# Reading an antibody interface with TonB

The target is TonB, a protein of the ferric siderophore transport system in Enterobacteriaceae: MKKGFIGTIFLCGMLLGCSSPAKNPHPKLLYSLPPAYPYYAQANRIEGDVSVRYNVGVDGKISKVWILKSEPQHLFDSAVIAAMAQWRYETNKPSQGLTKTIYFKLQAPSE

The starting binder is an antibody Fv: VH: QVQLVQSGAEVKKPGASVKVSCKAFGYTFDLSYIHWVRQAPGQGLEWVGWIFPIIGTTNYAQKFQGRVTMTRDTSISTAYMELSRLRSDDTAVYYCAREPLTIEDIDIWGQGTMVTVSS VL: DIQMTQSPSSVSASVGDRVTIACRASESVSNGLNWYQQRPGKAPQLLIYAASNLQSGVPSRFSGSGSGTDFTLTINSLQPEDFATYYCQQGFSDPLTFGGGTKLEIK

A model of the two together, with the target as the first chain:
């Protein structure tokens, strides 16, 4: 366990359908692009994944990111970070400690 | 050997600006946060902010918003902190320090840069 | 901002003594609490991260404990090189904040 982590795991249910209590609701991802497949990895047919922990600021942008796991180590990290810099979430729903795994599979480019 | 090496001591007058550099050795500069922390003589440690070199994003302590600018030049693995409109209570040793993406903790500190602001 | 309160501000001790330093956060920081040692004229060095984990190369006489708001650094069998100032620091949320320091002096 590297750092303490708040709150984006909280779910309160009642929900309700209506208004939720003031728990850390997960902001909705509104815009994303997949990471570019690194040329070295594509040419050598290397697949992998990167697991990240990240925060979303009030502006709906990722404000800080950490690498929890990277397989192969280091190979995909820069591509993941570059892609995440372009992601946009709902504004005014800041959240800390979100997690995601990004997979790199050999397939036709989606750009 | 992982190391952060900072520029030399500076003496400034009130109202001036100072730019401190922090050159990284022995690791992938782009993939770590660089924090700036200052320490006034005889006092404790105060966080100024961080820069994330790969994309150039920053986060500053509210106290320094509007007076501090953090930049980097990834081609020479160097981070910079510029503090403007200096006043005597900005006199401090300014440290850069690294937080690797994989550890989530500050693990390596530069040697510090003394900035003295006096009339 | 999360305020970090450290006590005592100074302590005098002899080689071989056990020393305990306390750190309290104004709100929960989970286990996101680090301890640093700063020798005179030197940059701080990381001792303990995530409340209780020893940084590589740190002697086992150092230990950390606590979670939430209350944390403790313990030095067992104090050595001459341990006379320094110790800082706690929360890394749970920006802005990162430090305790006021505890100066450990030889008796």
């Amino acid at each position: 366990m590297k750092k303490g982590f708040i709150g984006t795991i909280f779910l309160c249910g009642m929900l309700l359908g209506c208004s939720s209590p003031a728990k850390n609701p997960h902001p909705k991802l509104l815009y994303s692009l997949p990471p570019a497949y690194p040329y070295y990895a594509q040419a050598n047919r290397i697949e992998g994944d990167v697991s990240v922990r990240y925060n979303v600021g009030v502006d709906g942008k990722i404000s800080k990111v950490w690498i929890l796991k990277s397989e192969p180590q280091h190979l995909f990290d820069s591509a993941v970070i570059a892609a995440m810099a372009q992601w946009r979430y709902e504004t005014n729903k800041p959240s800390q400690g979100l997690t995601k795994t990004i997979y790199f599979k050999l397939q036709a480019p989606s750009e | 050997q992982v190391q952060l090496v900072q520029s030399g001591a500076e003496v400034k007058k009130p109202g001036a600006s100072v730019k401190v550099s922090c050159k990284a050795f022995g690791y992938t500069f782009d993939l770590s946060y660089i924090h700036w922390v200052r320490q006034a003589p005889g006092q404790g440690l105060e966080w100024v902010g961080w820069i994330f070199p790969i994309i150039g994003t920053t986060n500053y302590a509210q106290k320094f918003q509007g007076r501090v600018t953090m930049t980097r030049d990834t081609s020479i693995s160097t981070a910079y902190m510029e503090l403007s409109r200096l006043r005597s209570d900005d006199t401090a040793v300014y440290y850069c320090a690294r937080e690797p993406l994989t550890i989530e903790d500050i693990d390596i500190w530069g040697q510090g840069t003394m900035v003295t602001v006096s009339s | 901002d999360i305020q970090m309160t450290q006590s005592p501000s100074s302590v005098s001790a002899s080689v071989g003594d056990r020393v305990t330093i306390a750190c309290r956060a104004s709100e929960s920081v989970s286990n996101g609490l680090n301890w640093y040692q700063q020798r005179p004229g030197k940059a701080p060095q990381l001792l303990i991260y995530a409340a209780s984990n020893l940084q590589s190369g740190v002697p086992s006489r150092f230990s950390g404990s606590g979670s939430g708001t209350d944390f403790t650094l313990t030095i067992n069998s104090l050595q001459p090189e341990d006379f320094a100032t110790y800082y706690c620091q929360q890394g749970f949320s920006d802005p990162l904040t430090f305790g006021g320091g505890t100066k450990l002096e030889i008796k």

The site combines strand residues of TonB, R53 and S63 to I67, with a helix face bearing S78, I81 and A85. At the start, VH Y33, W50 and E99 gather around target K64, while VH F52, I54 and I55 meet the helix. VH L101 and T102 lie against target I67, and VH E104 pairs with target R53.

Numbering is sequential along each chain rather than by an antibody scheme. Each step edits the best design so far, called the parent sequence. Every structure here, and every gain, loss or lack of change, is estimated by computation rather than measured.

## The VH loops along the strand

What happens with VH Y33M/I55F/L101F and VL F92S?

Prediction: Computed binding goes down sharply, and the starting design remains the parent. In that design, VH Y33 rests on target K64 and hydrogen-bonds to the V65 backbone, which a methionine side chain cannot readily do. The phenylalanines add bulk where VH I55 meets target A85 and VH L101 meets target I67, while VL F92 only grazes TonB. The variant cannot be placed reliably, so a lost bond and crowding are only possible causes.

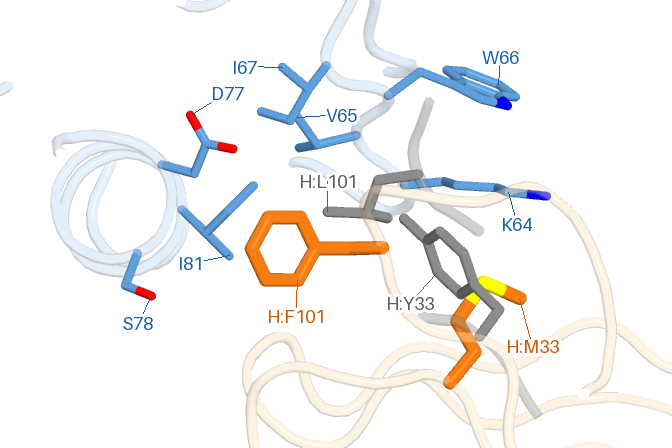
VH L101F/Y33M near target K64, V65, I67 and I81, with old side chains in gray, new ones in orange and target residues in blue. Throughout, dashed lines are the polar contacts of just the one model drawn; the text goes by what most predictions agree on, which may be fewer bonds.

How does VH G56N/T57L fare?

Prediction: The pair is expected to help, and it enters the parent sequence. VH T57 has no lasting contact, whereas leucine reaches target S63. VH position 56 makes no stable contact either way. The longer nonpolar side chain plausibly extends the interface along the strand, although neither edit is tested alone.

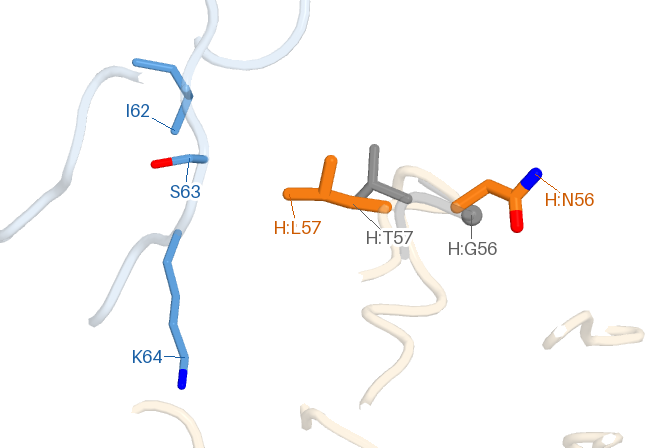
VH G56N/T57L beside target I62, S63 and K64.

## Around target K64

What follows from VH E99Q with VL Q55H?

Prediction: This step is computed to be strongly unfavorable and is dropped. VH E99 forms a salt bridge with target K64 and a hydrogen bond with W66, but uncharged glutamine only brushes them. The antibody shifts, and VH E104 loses its contacts with target K3 and its salt bridge to R53. VL position 55 engages TonB in neither form, so the loss may lie in this polar network.

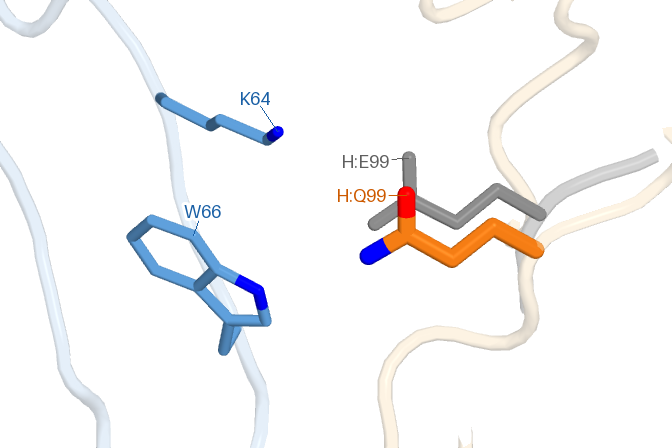
VH E99Q with target K64 and W66.

And VH W50Y/L101F?

Prediction: Computed binding goes down steeply, so the parent stands. Tyrosine offers target K64 a smaller ring than VH W50 does. Phenylalanine enlarges VH L101, which both nestles against target I67 and shares a backbone hydrogen bond with it. No trustworthy model of the complex emerges to show which matters.

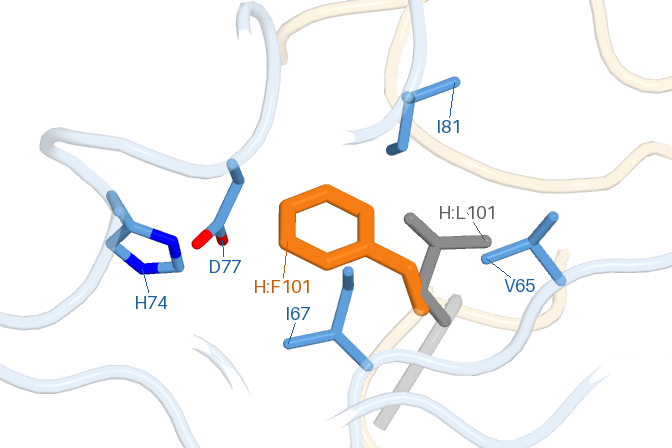
VH L101F among target V65, I67, D77 and I81.

What if VH W50Y/D105T comes with VL S30R/N34S?

Prediction: The set is predicted to be neutral and is not kept. VH Y50 still lies against target K64 and adds a hydrogen bond to the S63 backbone. VH D105T gives up a salt bridge to target K3, VL S30R loses a faint touch on target G4, and VL position 34 has no stable contact. As the antibody shifts, VH T102 leaves target I67 and VH E104 leaves target K3.

Gains and losses may cancel. Since tyrosine is tolerated here, suspicion for the previous step leans toward VH L101F.

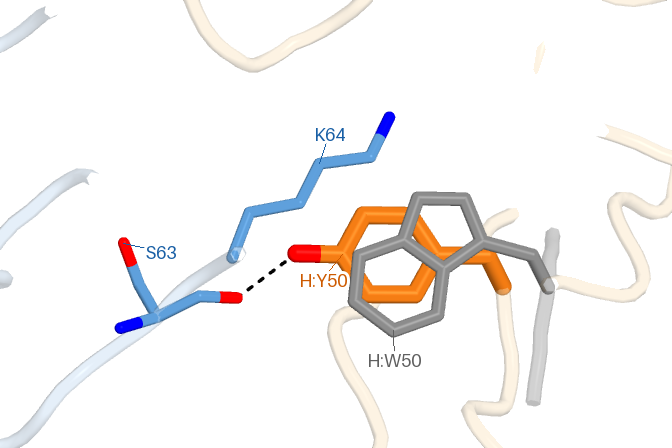
VH W50Y beside target S63 and K64.

Where does VH E99Q lead when paired with VL V29I?

Prediction: It is expected to hurt, and the parent is unchanged. Glutamine again trades the bonds to target K64 and W66 for glancing contact, and VH E104 lets go of target K3 and W66. VL position 29 has no steady partner before or after. The shared edit suggests that this parent relies on VH E99.

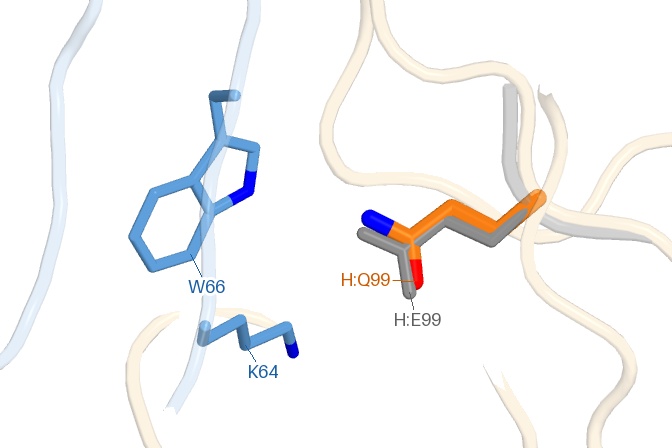
VH E99Q facing target K64 and W66.

## CDR-H3 and CDR-L3

What should we expect from VH D30A/F52L/E99Q/E104D?

Prediction: Computed binding goes up, and all four edits are carried forward. VH Q99 again only skims target K64 and W66, VH L52 loosens the phenylalanine's contact with target V65 and I81, and VH position 30 remains unengaged. However, the shorter VH D104 keeps the salt bridge to target R53 and hydrogen-bonds to W66, giving up glutamate's packing there and its contacts with K3. The antibody moves, and VH L101 now also presses on target V65 and I81.

The new seating may compensate for losing VH E99, though no single edit can take the credit. An edit's cost can depend on its company.

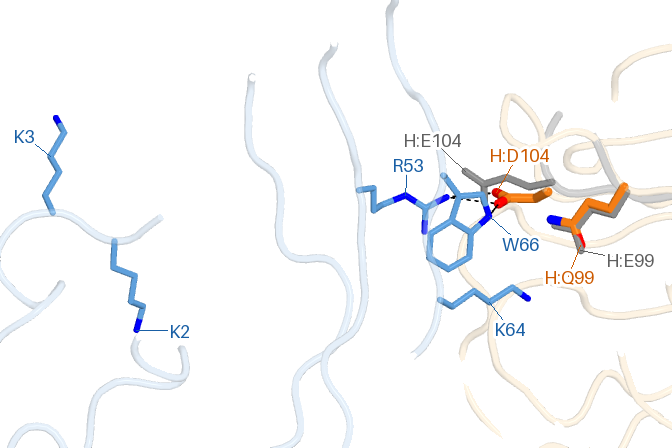
VH E99Q/E104D with target K3, R53, K64 and W66.

What does VL G91A/F92K do?

Prediction: The pair is predicted to be beneficial and joins the parent sequence. Neither position holds a stable contact with TonB in the parent or the variant, so the contacts leave this gain unexplained.

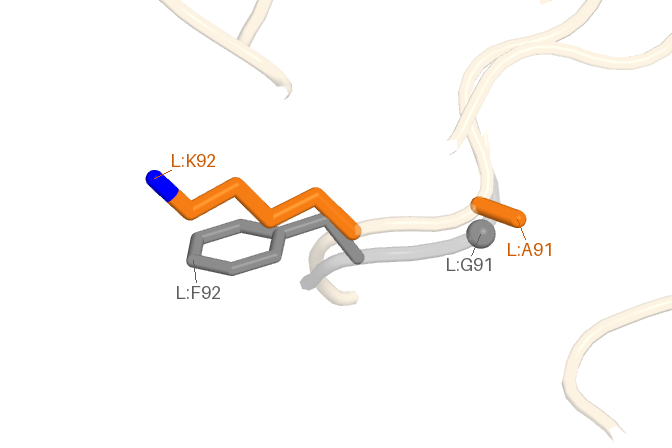
VL G91A/F92K, with no target residue close enough to draw.

How about VH L101S with VL D94W?

Prediction: This step is expected to hurt badly and is discarded. In the parent, VH L101 fits against target V65, I67 and I81, and VL D94 forms a salt bridge with target K64. Serine is too small and polar to cover that hydrophobic patch, and tryptophan has no charge to offer the lysine. Either could be responsible, as the variant has no dependable placement.

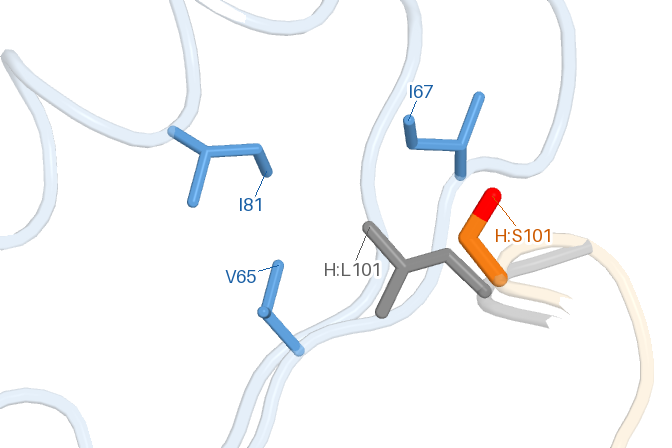
VH L101S overlaid on the parent's pose, near target V65, I67 and I81.

Which way does VH P100R/I103A go?

Prediction: It is computed to be favorable and becomes the parent. VH position 100 makes no lasting contact, and VH position 103 only grazes target W66, before and after. Elsewhere, VH L31 gains contact with target S78 while VH L101 loses target I81. Replacing a rigid proline and a branched isoleucine may let the loop settle differently, an indirect effect that the contacts do not establish.

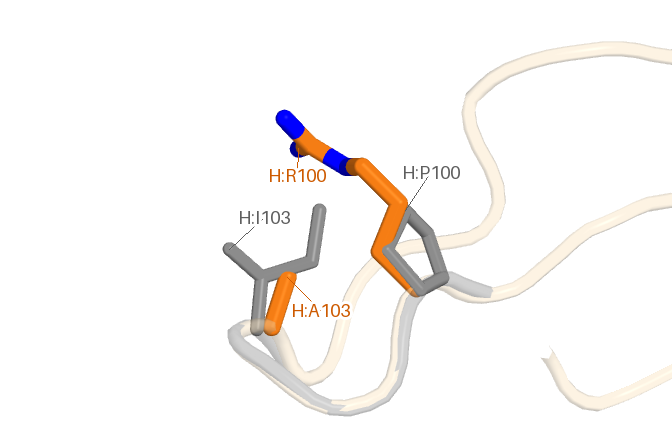
VH P100R/I103A, with no target residue within drawing range.

## The helix face and its neighbors

What comes of VH L31F/I55K?

Prediction: Computed binding goes far down, and the parent stays. VH L31 sits against target S78, and VH I55 covers target I81 and A85. Lysine would bring a charge onto that nonpolar surface, and phenylalanine might crowd the helix. Without a reliable structure, both ideas remain inferences.

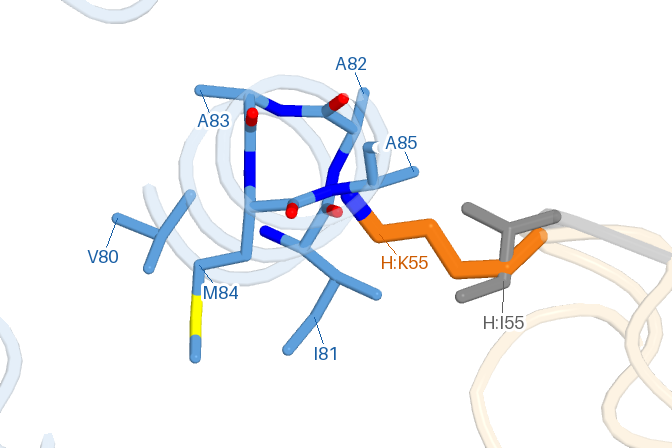
VH I55K overlaid on the parent's pose, beside target V80 to A85.

What is the effect of VH W50H/I55W/L57Y/A103L?

Prediction: The combination is predicted to be highly deleterious and is left behind. It shrinks the ring against target K64 and enlarges the side chains facing target I81 and A85, S63, and, more loosely, W66. A poor steric fit is plausible, but the modelled complex is too uncertain to locate it.

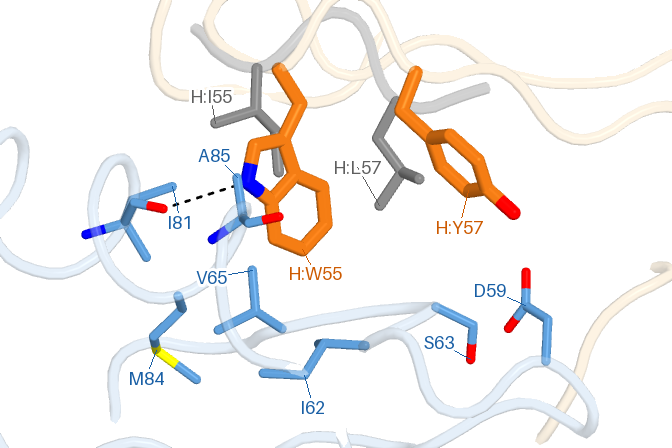
VH I55W/L57Y near target S63, V65, I81 and A85.

And what of VH L31H/D104E?

Prediction: This pair is computed to be very unfavorable and is not adopted. VH H31 replaces leucine's packing on target S78 with a hydrogen bond. VH E104 retains the salt bridge to target R53 but lacks aspartate's hydrogen bond to W66. The acid's length may matter, or a polar bond that competes with water may be a poor exchange for packing.

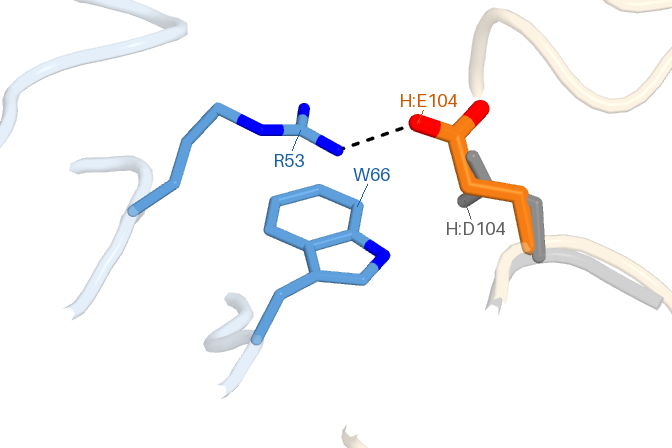
VH D104E with target R53 and W66.

## The strand from S63 to W66

How does the design respond to VH L57H with VL D94R?

Prediction: Computed binding goes down heavily, leaving the parent in place. Histidine replaces the leucine lying on target S63, and arginine puts a positive charge where VL D94 pairs with target K64. Repulsion is a reasonable guess, though no convincing pose is available to check it.

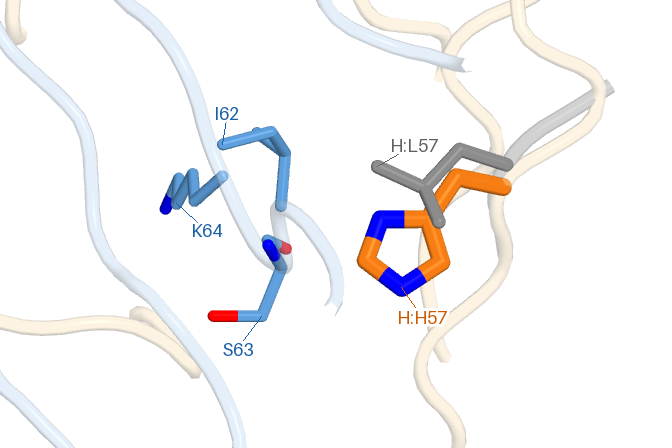
VH L57H overlaid on the parent's pose, near target I62, S63 and K64.

What would VH Y33E/A103V bring?

Prediction: It is expected to hurt greatly and is set aside. Glutamate might seem a natural partner for target K64, but it removes the ring lying against that lysine and the tyrosine's bond to the V65 backbone. VH A103 has only faint contact with target W66. That makes VH Y33E the likelier cause, although the edits are not separated and the variant's placement is uncertain.

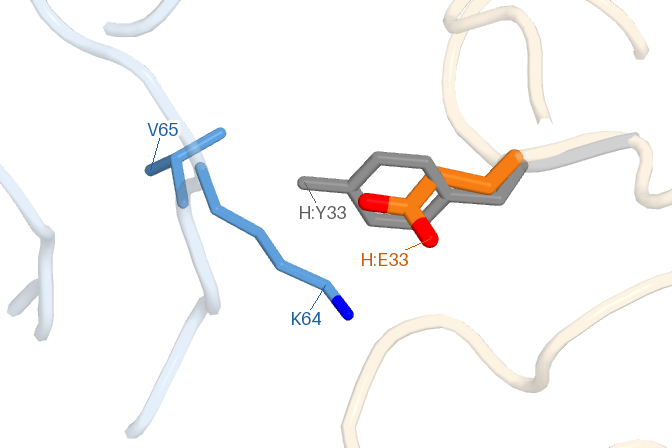
VH Y33E beside target K64 and V65.

Where does VH S32A/A103S leave us?

Prediction: Computed binding is about the same, and the parent is retained. VH position 32 has no steady contact in either form, and VH S103 brushes target W66 much as alanine does. These small exchanges appear to matter little at the margin of the site.

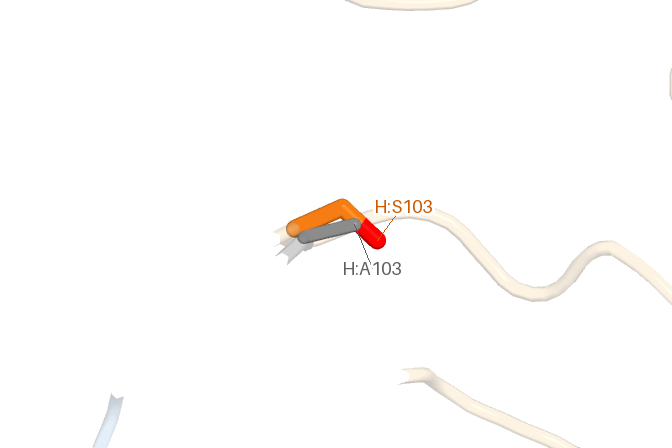
VH A103S, with no target residue near enough to show.

## The interface as a whole

The best design overall carries VH D30A/F52L/G56N/T57L/E99Q/P100R/I103A/E104D and VL G91A/F92K. Its predicted binding is far better than that of the starting design, and its interface is modelled with confidence.

Its sequence is: VH: QVQLVQSGAEVKKPGASVKVSCKAFGYTFALSYIHWVRQAPGQGLEWVGWILPIINLTNYAQKFQGRVTMTRDTSISTAYMELSRLRSDDTAVYYCARQRLTADDIDIWGQGTMVTVSS VL: DIQMTQSPSSVSASVGDRVTIACRASESVSNGLNWYQQRPGKAPQLLIYAASNLQSGVPSRFSGSGSGTDFTLTINSLQPEDFATYYCQQAKSDPLTFGGGTKLEIK

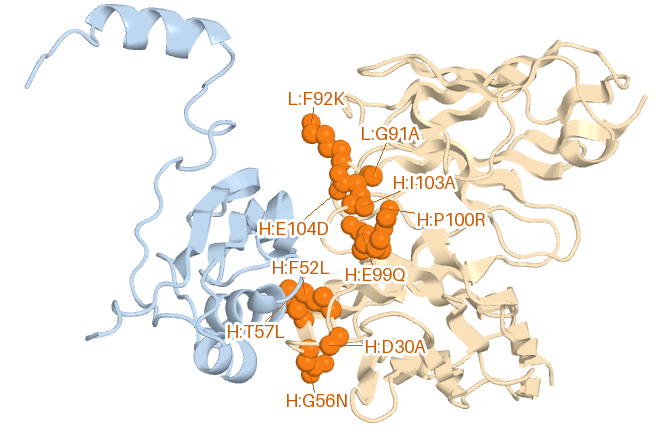
The whole final complex, with TonB in pale blue, the antibody in pale orange and side chains that differ from the start as orange spheres.

So what does TonB want from a binder? Along the strand, the predictions favor aromatic rings at VH 33 and 50 against target K64, with VH Y33 also bonding to the target V65 backbone and VL D94 supplying a negative charge. They favor leucine at VH 57 on target S63, and leucine at VH 101 on target V65 and I67, supported by its backbone hydrogen bond and by VH T102. A short acid at VH 104 serves both target R53 and W66. On the helix, they favor aliphatic side chains, VH L31, I54 and I55, over target S78, I81 and A85.

The predictions disfavor designs that put charge or large rings at VH 55, replace VH L101 with serine or phenylalanine, remove the ring of VH Y33, or take the acid from VL 94. Because every step combines edits, each of these preferences is an inference within its parent sequence.